The target, a sulfurtransferase TusA family protein from Candidatus Acidulodesulfobacterales: MDNNRKIDITGMCCSVPIIKISRELKDMQSGDILLALSDKVSMENDIPAFCRQSGNELLGLETSEQDQKLPEGTIAFYIKKG

The starting nanobody: QVQLQESGGGLVQAGSSLRLACAATGSDVSDFLMGWYRQAPGKQRGMVAIILRSGRTFYADSVKGRFTISRDNAKNTVYLQMNSLKPEDTATYYCHALDFYLIGRSNPNANYWGQGTQVTVSS

This is the structural model for those sequences.
Amino acid sequence: MDNNRKIDITGMCCSVPIIKISRELKDMQSGDILLALSDKVSMENDIPAFCRQSGNELLGLETSEQDQKLPEGTIAFYIKKG
Amino acid sequence: QVQLQESGGGLVQAGSSLRLACAATGSDVSDFLMGWYRQAPGKQRGMVAIILRSGRTFYADSVKGRFTISRDNAKNTVYLQMNSLKPEDTATYYCHALDFYLIGRSNPNANYWGQGTQVTVSS
Repeated sequence: MDNNRKIDITGMCCSVPIIKISRELKDMQSGDILLALSDKVSMENDIPAFCRQSGNELLGLETSEQDQKLPEGTIAFYIKKG
Repeated sequence: QVQLQESGGGLVQAGSSLRLACAATGSDVSDFLMGWYRQAPGKQRGMVAIILRSGRTFYADSVKGRFTISRDNAKNTVYLQMNSLKPEDTATYYCHALDFYLIGRSNPNANYWGQGTQVTVSS
């Protein structure tokens, strides 16, 4: 069976996070979930835009306030491969 | 390491309800991204429902309002309550856990699957 995946994009800037998300999703099957951990507020705009343009679905996100086990200052994005 | 065992599948009539259970051993379900997936013959496996460590839930559009995922940490079990079943819900249902160890070292993408339980909904 194929697997859901997680990636750490903290500390990355500019287009690098989106490129890495895109490459990871390419290797996944439709319906699989990618968890992306970010520390950049800009990803709250960039990831939803990428999902709309690429045919993937952003299910939602959680901050360290919503999931206390996340590192402080981070955001987990839950992306379903289209 | 976690081992997952599904139960509760069966043959039912359209409009019926079933409750699937996924009993976990070896680790706490609260440490994982838990979910239910299903696969019908000739189709790709699809997400049905997931429950986050925070308790937030997400559902496939085709099951919203009919299915409910829940987690009982004391019993170390995740449930899928399936109401108003349709023939289109016929599939093998799999419990899934994604290891939520974000600072991974030996196995950063460890996925765990149960063996599956069959749900058949006749018209």

The site covered one face of the target's strands and the adjoining loops. The nanobody's CDR1 and CDR2 met a charged patch formed by Glu62, Asp67 and Lys69 of the target. Binder residues Leu33, Leu52 and Phe100 gathered around the target's Tyr78, while CDR3 and the framework held its N-terminal stretch, chiefly Asn3 and Asn4. Residues are numbered sequentially along each chain, not by an antibody scheme. All structures and effects described here came from computational assessment of the interface, and none from experiment.

The substitution R53S, in CDR2, weakened predicted binding relative to the starting design. Arg53 had formed a salt bridge with the target's Asp67 and lain against its Lys69, despite their like charges. The serine mutant could not be docked with confidence and was dropped. A short, neutral side chain presumably could not replace the reach and charge of arginine.

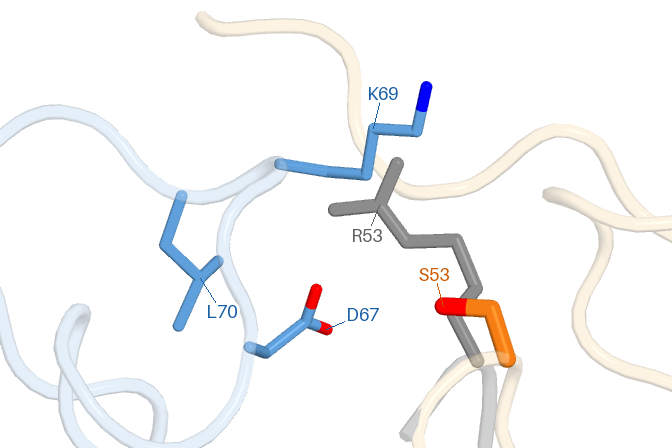
R53S, with the old side chain in gray, the new one in orange and the target's Asp67, Lys69 and Leu70 in blue. The close-ups each come from a single predicted structure, whose polar contacts are dashed; the discussion ignores those that don't recur across predictions.

The mutant combining I50L, R53K, F100V and L102V also ranked lower than the starting design, and its placement was uncertain. The binder's Ile50 and Leu102 had only grazed the target, but Phe100 had packed against target residues Leu35 and Tyr78. Valine offers less surface for such packing, and lysine keeps arginine's charge without its broad hydrogen-bonding group. Either loss could have mattered.

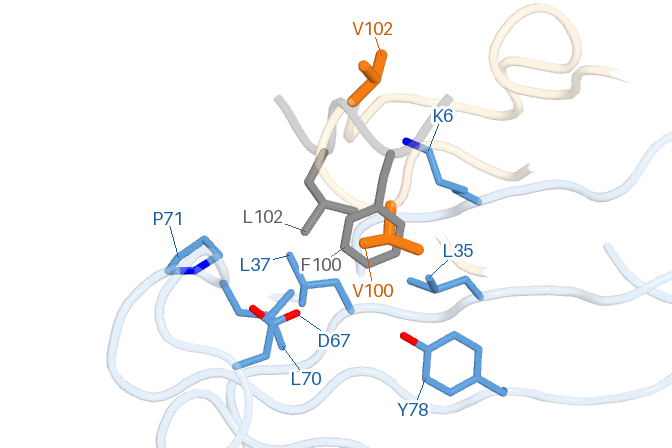
F100V and L102V, with target residues including Lys6, Leu35, Leu37 and Tyr78.

With R105I, in CDR3, predicted affinity increased greatly, and the mutant became the best design so far. Neither side chain touched the target consistently. Elsewhere, the binder's Leu98 gained packing on the target's Leu35 and its Ser30 a backbone hydrogen bond to the target's Lys69, while contacts with target residues Met1 and Gly60 were lost. These shifts do not readily explain so large a gain, which may have arisen indirectly through the shape or charge of the loop.

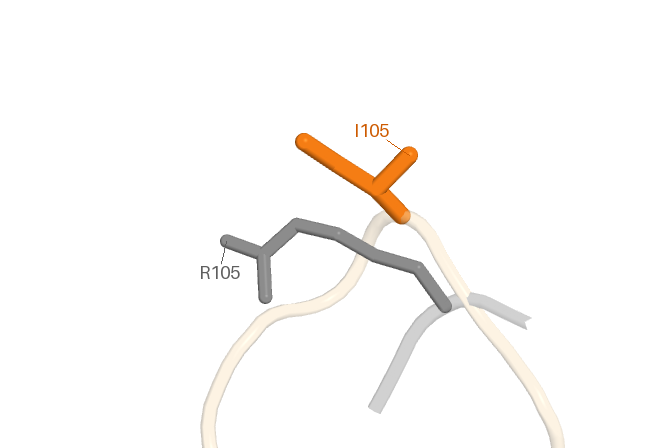
R105I, with the old binder laid onto the new pose and no target residue close enough to be drawn.

Adding S54R was expected to reduce affinity sharply, and it was not kept. The binder's Ser54 had hydrogen-bonded to the target's Glu62. Arginine reached instead to the target's Gln66 and Asp67, bonding to the backbone of the former, and the neighboring Arg53 lost its packing on Asp67. Even beside acidic residues, a long cation apparently served less well than a small, well-placed hydroxyl.

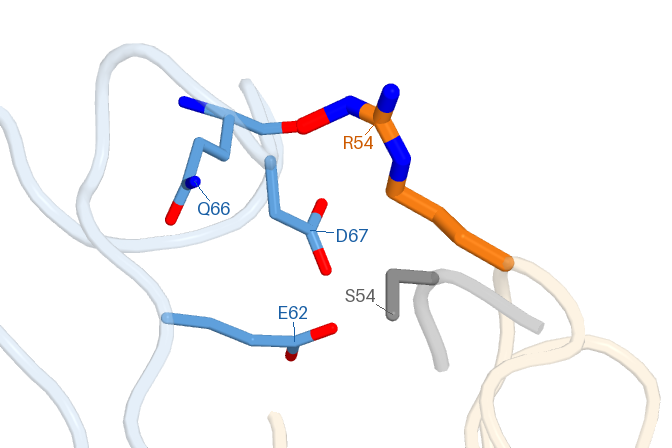
S54R, with the target's Glu62, Gln66 and Asp67.

H96N, at the base of CDR3, came out ahead in the prediction and joined R105I in the best design so far. Histidine had both packed on the target's Asn4 and hydrogen-bonded to it. Asparagine kept only the hydrogen bond, and the binder's Leu98 gained contact with the target's Arg5. The smaller amide may have let the loop settle closer to the target.

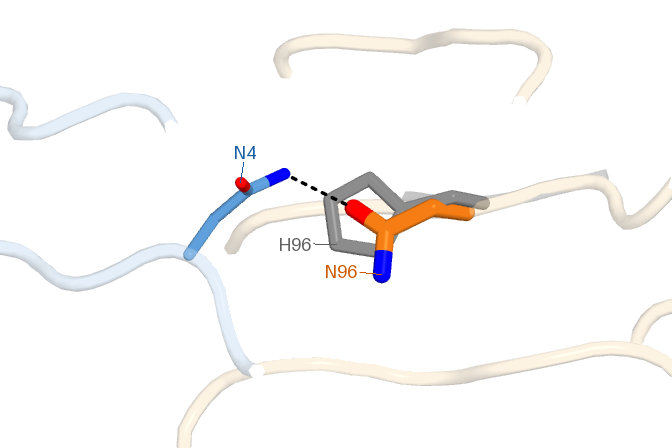
H96N, with the target's Asn4.

Predicted binding was much weaker for the mutant carrying R53N, S54V, R56G and P108R, and no reliable pose emerged. The substitutions removed the side chains that had bonded to the target's Asp67 and Glu62, along with a proline that had rested on its Arg5. Arg56 of the binder had been only loosely engaged. Stripping CDR2 of its partners for the acidic patch was a plausible cause, though no single substitution could be blamed.

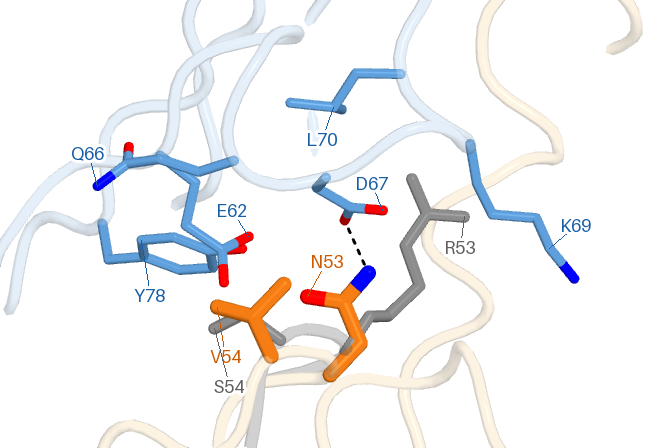
R53N and S54V, with target residues including Glu62, Asp67 and Lys69.

L33F, in CDR1, ranked far lower than the best design so far. Like leucine, phenylalanine packed on the target's Tyr78, and it also reached the target's Ile33. However, the binder's Ser30 lost its hydrogen bonding to the target's Lys69, and its Leu98 left the target's Leu35. The ring seemed to gain contact at the expense of its neighbors' fit.

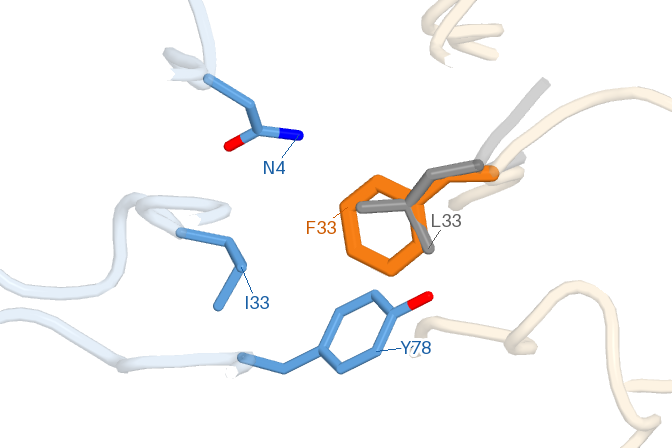
L33F, with the target's Asn4, Ile33 and Tyr78.

Together, L52I, R56Y, Y101D and P108L caused a large decrease in predicted affinity and left the binding mode unresolved. The binder's Leu52 had packed on the target's Glu62 and Tyr78, its Tyr101 had made a backbone hydrogen bond to the target's Lys6, and its Pro108 had touched the target's Arg5. Altered branching at position 52 or loss of the rigid proline might have disturbed the loops, but the effects could not be separated.

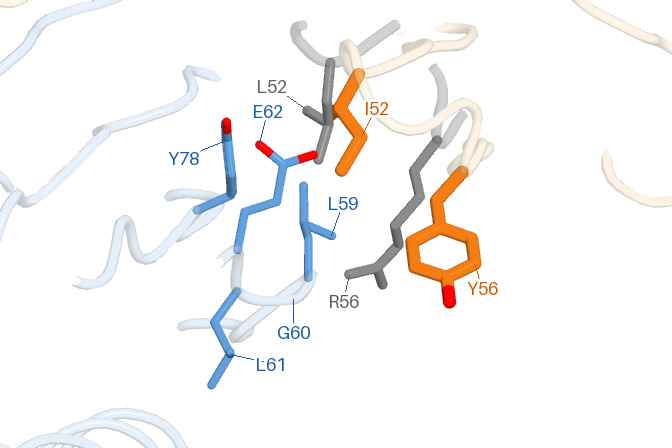
L52I and R56Y, with the target's Leu59, Gly60, Leu61, Glu62 and Tyr78.

F100Y left predicted affinity about the same and was not adopted at this point. Tyrosine preserved the ring's packing on the target's Leu35 and Tyr78 and added a hydrogen bond to Tyr78. It gave up contact with the target's Leu70, and the binder's Ser30 lost a hydrogen bond to the target's Lys69. Gains and losses appeared to cancel.

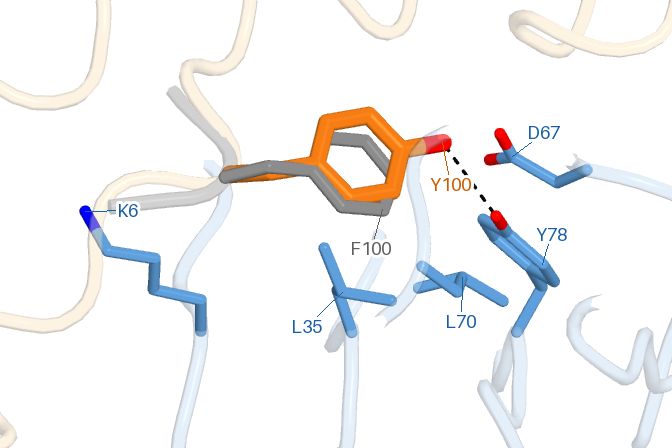
F100Y, with target residues including Leu35, Leu70 and Tyr78.

The combination of D31E, F100Y, Y101D and L102A was expected to enhance affinity, and all four entered the best design so far. The longer Glu31 kept the salt bridge to the target's Lys69 and now packed against it too. In CDR3, Tyr100 again bonded to the target's Tyr78. Backbone hydrogen bonding to the target's Lys6 passed from position 101 to Tyr100 and Ala102, while Leu102's packing on target residues Leu37 and Pro71 disappeared. Because F100Y alone had been neutral, the gain probably involved the other substitutions or their interplay.

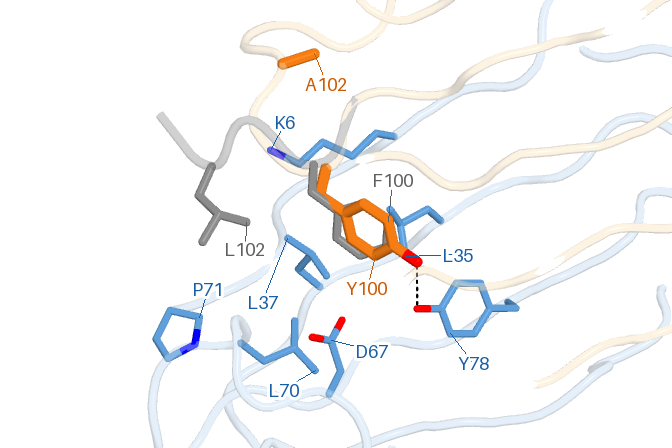
F100Y and L102A, with target residues including Lys6, Leu35, Leu37, Pro71 and Tyr78.

L52T made no clear difference to predicted binding, so leucine stayed. Threonine retained the packing on the target's Glu62 and Tyr78 and added a hydrogen bond to Glu62. At this boundary between a charged and an aromatic residue, a small polar side chain seemed as acceptable as leucine.

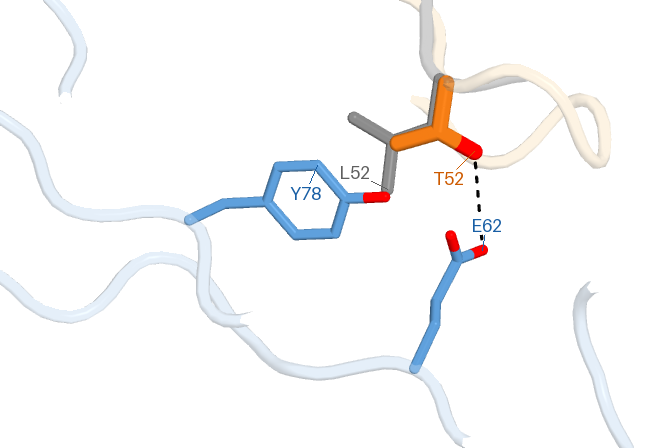
L52T, with the target's Glu62 and Tyr78.

The N111S mutant likewise ranked level with the best design so far and was set aside. Asparagine had packed on the target's Asn3 and Asn4 and bonded to the backbone of Asn4, whereas serine merely touched Asn4. That hydrogen bond apparently contributed little.

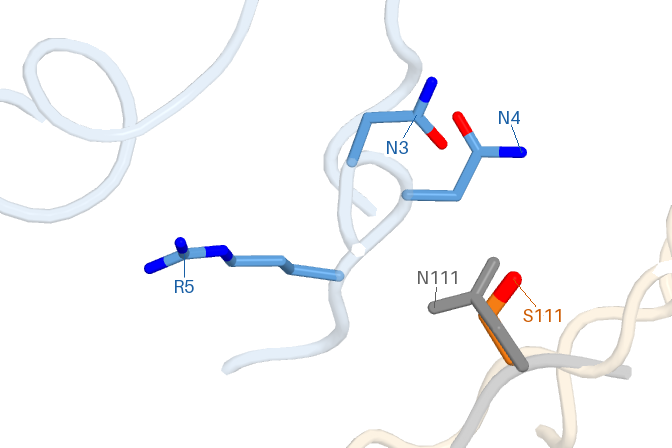
N111S, with the target's Asn3, Asn4 and Arg5.

The reversion N96H came out behind in the prediction, and asparagine was retained. Histidine recovered its packing on the target's Asn4, but the binder's Leu98 lost contact with the target's Arg5. This mirrored the earlier exchange and supported the idea that a compact residue here helped the neighboring loop to fit.

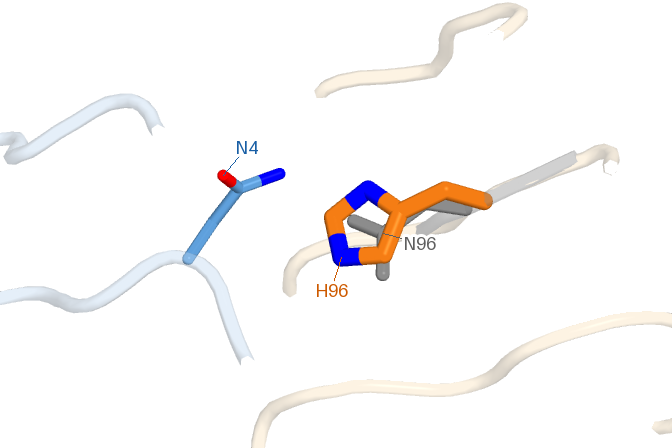
N96H, with the target's Asn4.

Predicted affinity decreased steeply with I50W, L52F, N96Y and D99L, and no dependable complex was obtained. The binder's Ile50 and Asp99 had only brushed the target, whereas Leu52 had packed on the target's Glu62 and Tyr78 and Asn96 had bonded to its Asn4. Large aromatic groups may have crowded these sites, although none was tested alone.

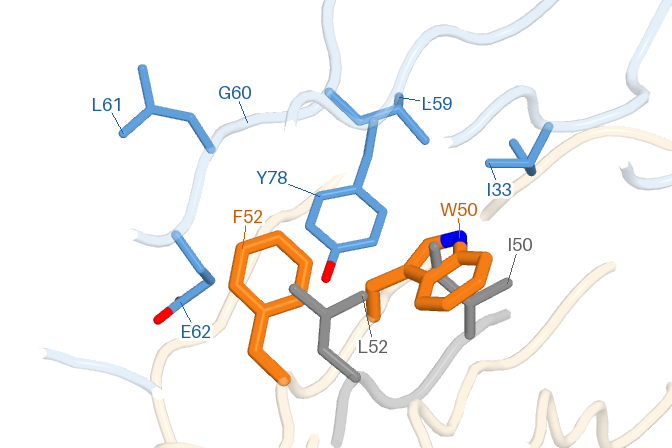
L52F and I50W, with target residues including Ile33, Leu59, Glu62 and Tyr78.

The mutant bearing R53Y, F58S, D99N and N111S also ranked far lower, with no convincing pose. It lacked Arg53, the partner of the target's Asp67, and the ring of Phe58, which had covered the target's Leu59. N111S had been harmless alone, so suspicion fell on the others, particularly the renewed loss of arginine.

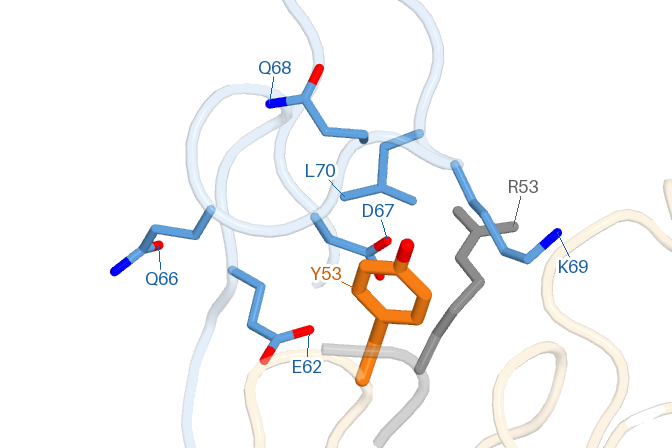
R53Y, with target residues including Glu62, Asp67 and Lys69.

With S30D, L52T, I103P and N111S, predicted binding was stronger, and all four were carried forward. Ser30 had by then made little contact with the target's Lys69, but Asp30 formed a salt bridge and a backbone hydrogen bond with it. Thr52 bonded to the target's Glu62 and Ser111 to its Asn3. Position 103 made no lasting contact before or after, yet the nearby Ile105 traded packing on the target's Ile7 for a backbone-to-backbone hydrogen bond with its Asp8. Since L52T and N111S had each been neutral, the added charge or a proline-stiffened loop may have helped, but neither was isolated.

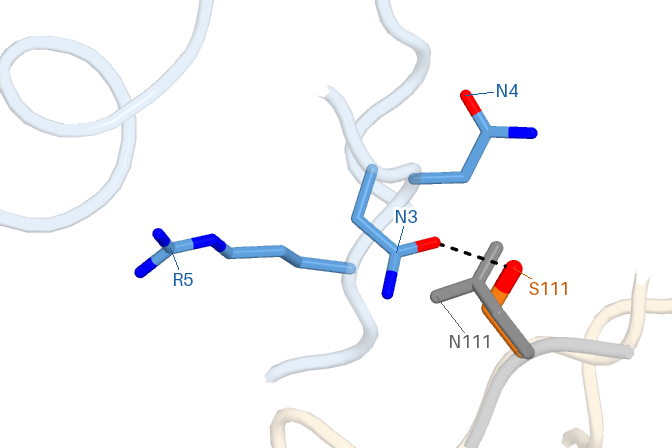
N111S, with the target's Asn3, Asn4 and Arg5.

This mutant was the best design overall. It ranked far higher than the start, with a confidently predicted interface, and carried S30D, D31E, L52T, H96N, F100Y, Y101D, L102A, I103P, R105I and N111S.

Its sequence: QVQLQESGGGLVQAGSSLRLACAATGSDVDEFLMGWYRQAPGKQRGMVAIITRSGRTFYADSVKGRFTISRDNAKNTVYLQMNSLKPEDTATYYCNALDYDAPGISNPNASYWGQGTQVTVSS

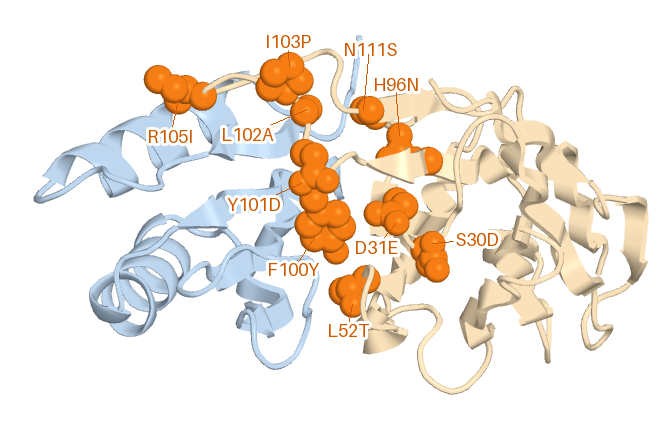
The whole final complex, with the target in pale blue, the binder in pale orange and the side chains that differ from the start as orange spheres.

Against this target, the predictions favored a binder that matched the charged patch residue by residue: arginine at 53 for the target's Asp67, a small hydroxyl at 54 for its Glu62 and, on the evidence of combined substitutions, acidic side chains at 30 and 31 for its Lys69. Around the target's Tyr78 and Leu35, they favored leucine at 33, leucine or threonine at 52, and phenylalanine or tyrosine at 100, with the binder's Leu98 alongside and its Phe58 covering the target's Leu59. A compact amide at 96 suited the target's Asn4, and the CDR3 backbone bonded to its Lys6 and Asp8. Isoleucine was strongly preferred to arginine at 105, although the contacts did not show why. The changes to avoid, by these predictions, were replacing Arg53 and putting bulkier side chains at 33, 54 or 96, where added local contact came with losses nearby.